# Designing a nanobody against a Bacteroidota SRPBCC family protein

The target is an SRPBCC family protein from Bacteroidota, or possibly one domain of it: MENLSSYESRIGKIRSGEEKIFNFVTDMRNFSRFLPGHTVENWEASADKCSFEVSPVGKSRISIVRKDPYNTVKYTGYGLNNTEFNLWVQLKELHANDTRVKLTIKADLNPGLKMLASKYIKDFLDKLVSGMEEFKDWDNTNC

The starting nanobody is: DVQLVESGGGLVQPGGSLRLSCAASESLSRSDLNAWYRQGPGEQRELVAVIAASDLTGYADSVKGRFTISRDNAKNMVYLLMSNLRPEDTAVYYCNRDNKGPWGQGTQVTVSS

The site has two neighbouring parts. One is a helical stretch of the target that follows Asn110 and presents Pro111, Gly112, Leu113, Met115, Leu116, Lys119 and Tyr120, a largely hydrophobic surface. The other is formed by strands and loops around the target's Pro56, Leu80 and Asn81. The nanobody starts with Leu33 (CDR1), Leu47 (framework), Val50 and Leu56 (both CDR2) against the helical stretch, and Asp98 (CDR3) at its edge.

Numbering runs sequentially along each chain rather than by an antibody scheme, and all mutations are in the nanobody. The structures and binding effects are model predictions, so experiments might show something different.

1. The first mutation, L33K, replaces a CDR1 leucine that rests on the target's Gly112 and Leu113. Predicted affinity falls, and the starting design stays. The variant cannot be placed on the target with confidence, so there are no new contacts to read. Most likely, a charged lysine is costly to bury on a surface with no acidic partner.

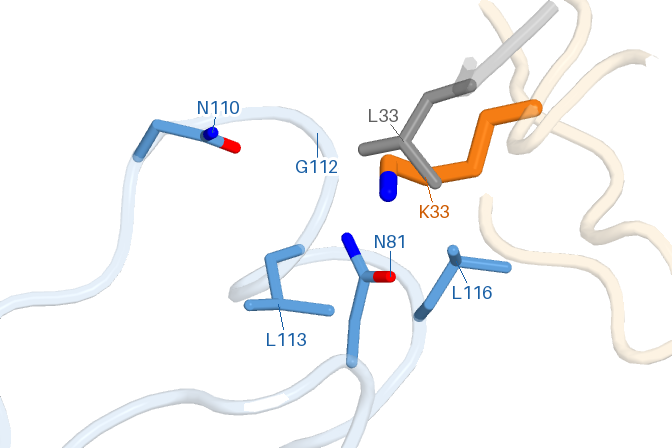
L33K beside the target's Gly112 and Leu113, with the old side chain in gray, the new one in orange and target residues in blue. In every panel, a dashed line is a polar contact in that particular model; some don't hold up in repeat predictions, and the text doesn't count them.

2. L56I changes the branching of a side chain that lies against the target's Pro56, Leu116 and Tyr120. Predicted affinity is about the same, and leucine stays. Ile56 holds all three contacts and adds the target's Val57. This patch seems to accept either aliphatic shape, and an extra contact need not bring a gain.

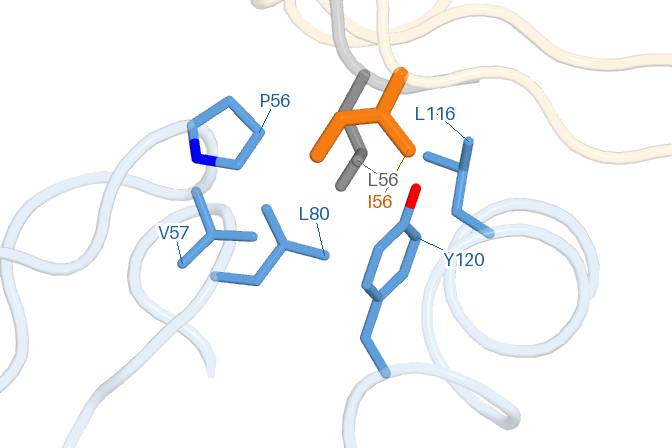
L56I among the target's Pro56, Val57, Leu116 and Tyr120.

3. S54T and D98G come together. The nanobody's Ser54 grazes the target's Pro56, while Asp98 hydrogen-bonds to the target's Asn110. There is little change in predicted affinity, and neither mutation is kept. Thr54 is as marginal as the serine, and Gly98 has no lasting contact. Unless the two effects cancel, the aspartate's hydrogen bond appears to be worth little.

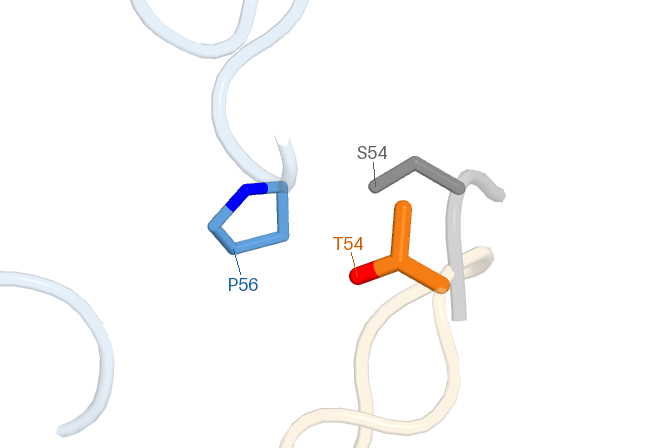
S54T next to the target's Pro56.

4. S54A removes the hydroxyl from the same serine at the fringe of the target's Pro56. Predicted affinity holds level, so serine remains. Ala54 sits more fully against the proline ring, but a methyl group probably buries too little surface to matter.

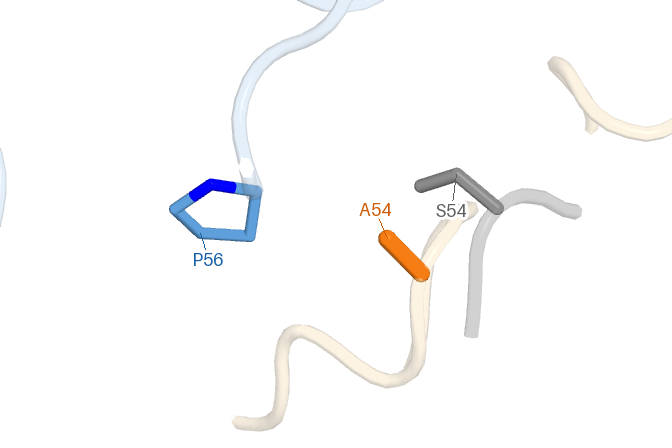
S54A beside Pro56 of the target.

5. This step combines S31E, D55S and G58N. On the nanobody, Ser31 brushes the target's Asn81, Asp55 has no stable partner, and Gly58 only just reaches the target's Met115 and Leu116. Predicted affinity rises, and the triple mutant becomes the best design so far. Glu31 hydrogen-bonds to the target's Asn82 and, through its backbone, to Asn81, while Ser55 remains unengaged. Asn58 bonds to the backbone of the target's Met115 and lies against Met115, Leu116 and Lys119. Elsewhere, the nanobody's Thr57 gains a backbone bond to the target's Lys119, and its Asp98 now leans on the target's Asn110 and bonds to the Gly112 backbone. Filling the space beside the helix with an amide is a plausible source of the gain, although the three mutations cannot be separated.

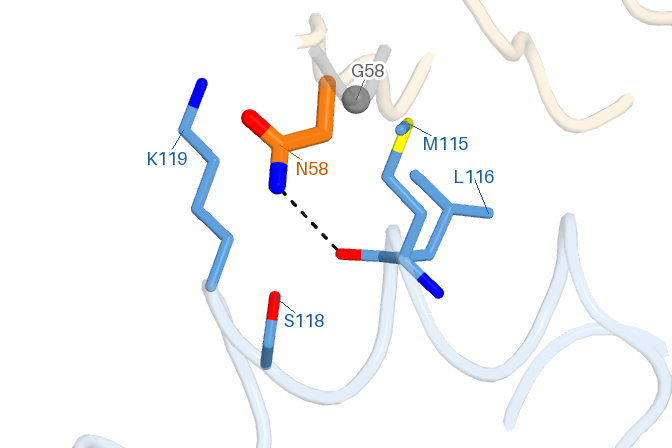
G58N with the target's Met115, Leu116 and Lys119.

6. V50N and L56T alter two CDR2 residues. Val50 covers the target's Gly112, Met115 and Leu116, and Leu56 now meets the target's Pro56, Leu80 and Tyr120. Predicted affinity falls sharply, and both mutations are dropped. No reliable binding pose emerges. Polar groups at two hydrophobic contacts would presumably shed water without finding replacement partners, though either mutation could account for most of the loss.

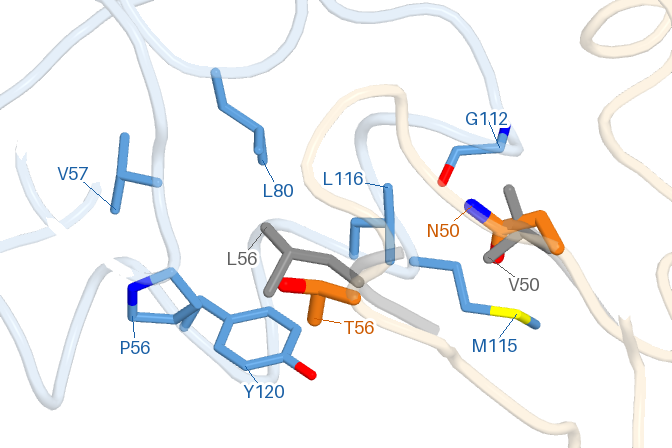
V50N and L56T laid onto the earlier design's pose, near the target's Pro56, Met115, Leu116 and Tyr120.

7. Next are R30D and A52L. The nanobody's Arg30 and Ala52 make only glancing contact, with the target's Asn81 and Leu116 respectively. Predicted affinity hardly moves, and the pair is set aside. Asp30 skims the target's Pro56, Leu52 reaches the target's Leu80 and Leu116, and the nanobody's Ala53 settles on the proline. However, the nanobody's Leu56 and Asn58 lose their respective contacts with Leu80 and Leu116. The larger side chain seems merely to take over surface that its neighbours had covered.

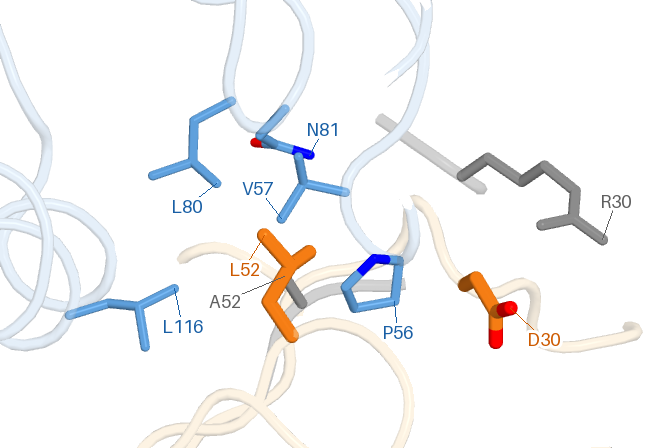
A52L and R30D with the target's Pro56, Leu80, Asn81 and Leu116.

8. D32T is paired with V50M. Asp32 lies just within reach of the target's Asn81, and Val50 sits on the target's Gly112, Met115 and Leu116. The result is a large fall in predicted affinity, so neither is retained. The modelled pose is too uncertain to give contacts. Methionine is hydrophobic but longer than valine, so if position 50 is responsible, size matters there as well as polarity.

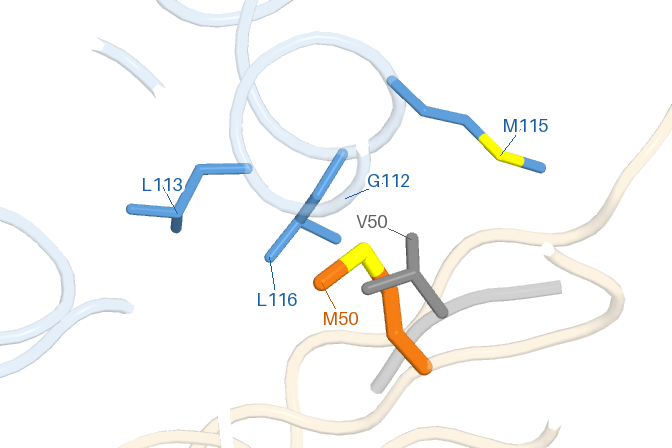
V50M near the target's Gly112, Met115 and Leu116.

9. V50H and Y59L replace the same helix-facing valine and a tyrosine that lightly touches the target's Met115. Predicted affinity falls steeply, and the design from step 5 stands. Again the nanobody has no well-defined placement. A bulky, polar imidazole probably fits poorly against the helix. Each of the three replacements of Val50 comes with a second mutation, but their shared outcome points to the valine.

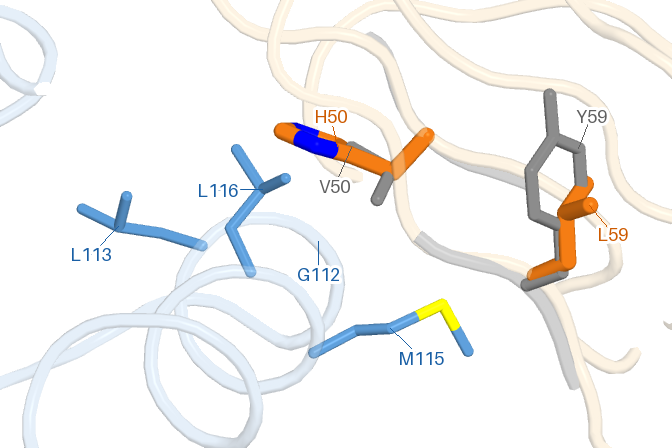
V50H and Y59L superposed on the earlier design's pose, by the target's Gly112, Met115 and Leu116.

10. D32H and N58D follow. Asp32 grazes the target's Asn81, while Asn58 bonds to the backbone of the target's Met115 and contacts Met115, Leu116 and Lys119. Predicted affinity falls, and both are discarded. His32 stays peripheral. Asp58 still touches the target's Met115 and Leu116 but loses the hydrogen bond and the Lys119 contact. The nanobody's Thr57 also loses its backbone bonds to the target's Lys119 and Tyr120, and Asp98 comes off the target's Asn110, although Leu56 regains the target's Leu116. A likely reason is that asparagine can donate a hydrogen bond to a backbone carbonyl, whereas a charged aspartate cannot.

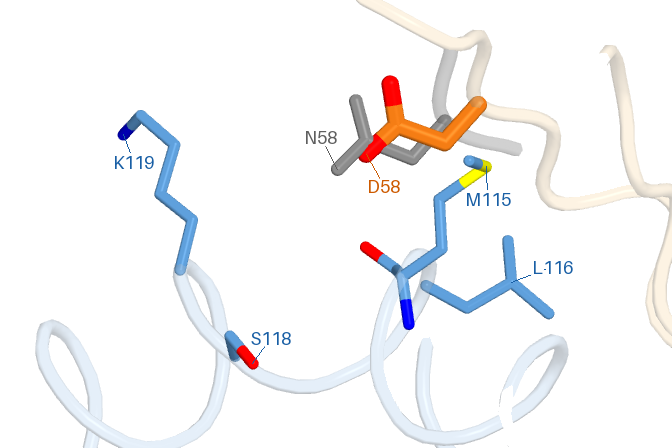
N58D alongside the target's Met115, Leu116 and Lys119.

11. T57Y changes a residue whose backbone hydrogen-bonds to the target's Lys119 and Tyr120. Predicted affinity rises, making this the best design so far. Tyr57 keeps the same bonds. Meanwhile the nanobody's Glu31 loses its backbone bond to the target's Asn81, and its Leu56 and Asn58 lose contact with the target's Leu80 and Leu116 respectively. The gain belongs to this single mutation, but the contacts do not explain it.

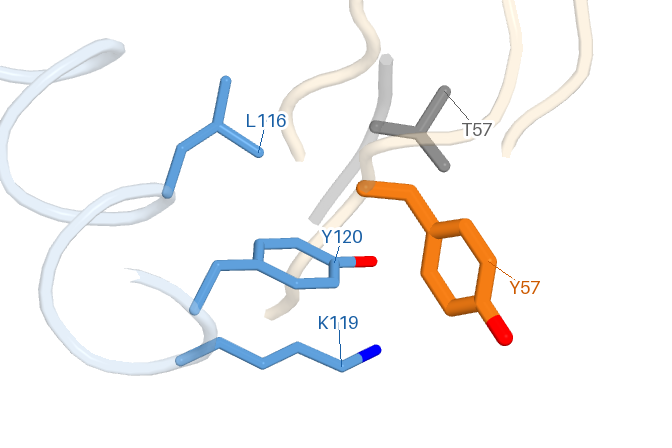
T57Y by the target's Lys119 and Tyr120.

12. A52I, S54L and Y57A are made together. Ala52 now rests on the target's Leu80, Ser54 touches the target's Pro56 and bonds to its backbone, and Tyr57 makes the bonds just described. Predicted affinity falls, and none is carried forward. Ile52 spreads over the target's Leu80, Asn81 and Leu116, and the nanobody's Ala53 meets the target's Pro56, but Leu54 disengages. Ala57 keeps the backbone bonds. Losing the tyrosine side chain, the serine's hydrogen bond or both may outweigh the added packing.

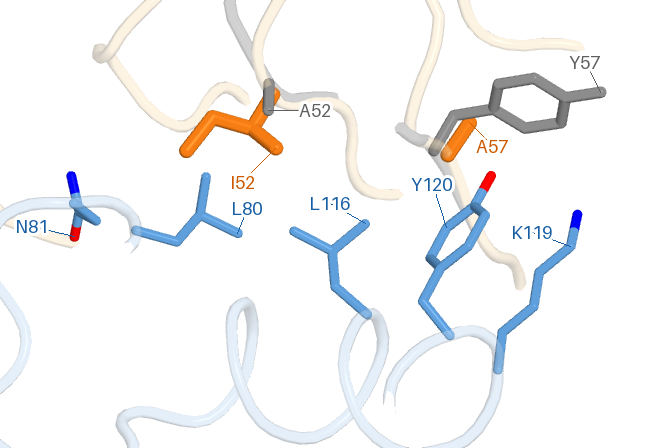
Y57A and A52I with the target's Leu80, Asn81, Leu116, Lys119 and Tyr120.

13. K100R exchanges one basic residue for another in CDR3, where Lys100 skirts the target's Asn81. Predicted affinity is essentially unchanged, and lysine stays. Arg100 only brushes the target's Asn81 and Asn110, as suits a rim position. The nanobody's Ser54 loses its hold on the target's Pro56, which suggests that this interaction is not decisive by itself.

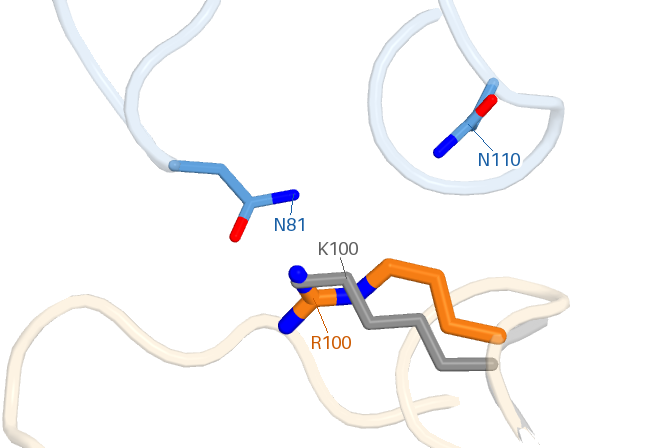
K100R near the target's Asn81 and Asn110.

14. S55Q and L56K change adjacent residues. The nanobody's Ser55 scarcely reaches the target's Tyr120, whereas Leu56 nestles among the target's Pro56, Leu116 and Tyr120. Predicted affinity falls, leaving the design from step 11 in place. Gln55 has no persistent contact, Lys56 retains only the target's Tyr120, and the nanobody's Ser54 loses its bond to the target's Pro56. Taken with steps 2 and 6, this suggests that position 56 needs a sizeable hydrophobic side chain.

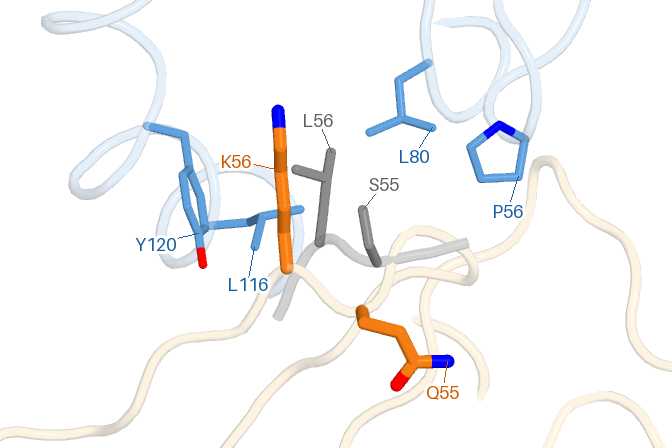
L56K and S55Q with the target's Pro56, Leu116 and Tyr120.

15. A53G and D98N replace an alanine with no regular target contact and an aspartate that leans on the target's Asn110. Predicted affinity rises substantially, and both are kept. Asn98 hydrogen-bonds to the target's Asn81, as does the backbone of the nanobody's Glu31 once more. Gly53 lightly touches the target's Pro56 and Leu80. The nanobody's Ser54 bonds to the target's Ser55 and trades its earlier bond to the target's Pro56 for one between the two backbones, while Leu33 loses a contact with the target's Leu116. Glycine may let CDR2 approach the target loop more closely, and a neutral amide may be easier to bury than a carboxylate, but their shares of the gain are unknown.

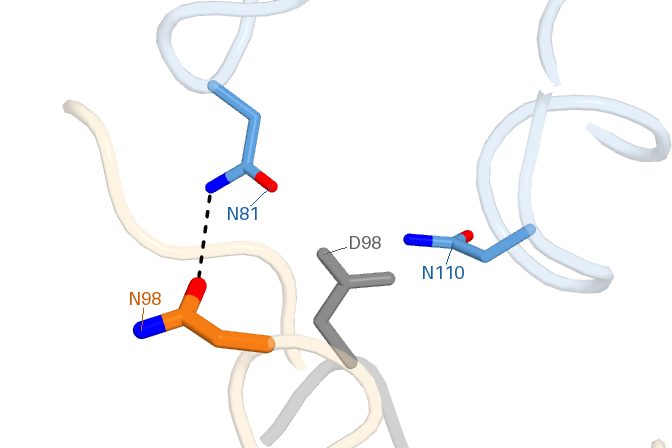
D98N with the target's Asn81 and Asn110.

The best design overall comes from step 15 and carries S31E, A53G, D55S, T57Y, G58N and D98N: DVQLVESGGGLVQPGGSLRLSCAASESLSREDLNAWYRQGPGEQRELVAVIAGSSLYNYADSVKGRFTISRDNAKNMVYLLMSNLRPEDTAVYYCNRNNKGPWGQGTQVTVSS

Its predicted affinity is far above that of the start, and its interface is modelled with confidence. In this complex the nanobody's Arg30 also forms a salt bridge with the target's Glu53, Glu31 bonds to the backbone of the target's Lys59, and Asn99 rests on the target's Asn110.

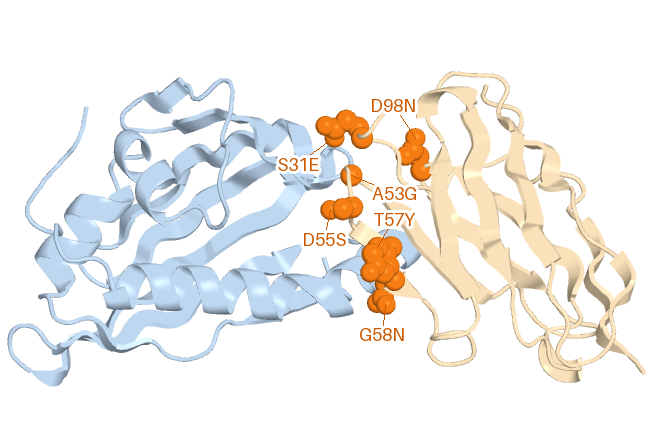
The whole final complex, with the target in pale blue, the nanobody in pale orange and side chains that differ from the start as orange spheres.

For this target, the predictions favor a hydrophobic centre made of the nanobody's Leu33, Leu47, Val50 and Leu56, covering the target's helical stretch and reaching its Pro56 and Leu80. Position 50 appears to need a compact side chain like valine, while position 56 accepts leucine or isoleucine. Around that centre, they favor asparagine at 58 to bond to the helix backbone, tyrosine at 57, and glutamate at 31 and asparagine at 98 near the target's Asn81, with small residues at 52 to 54 beside the target's loop. Of these gains, only the tyrosine's is isolated. The changes to avoid are lysine at 33 and, judging from paired mutations, polar or longer residues at 50, polar or charged ones at 56, and aspartate at 58. Extra bulk at 52 adds contacts without a predicted benefit in the combinations tried.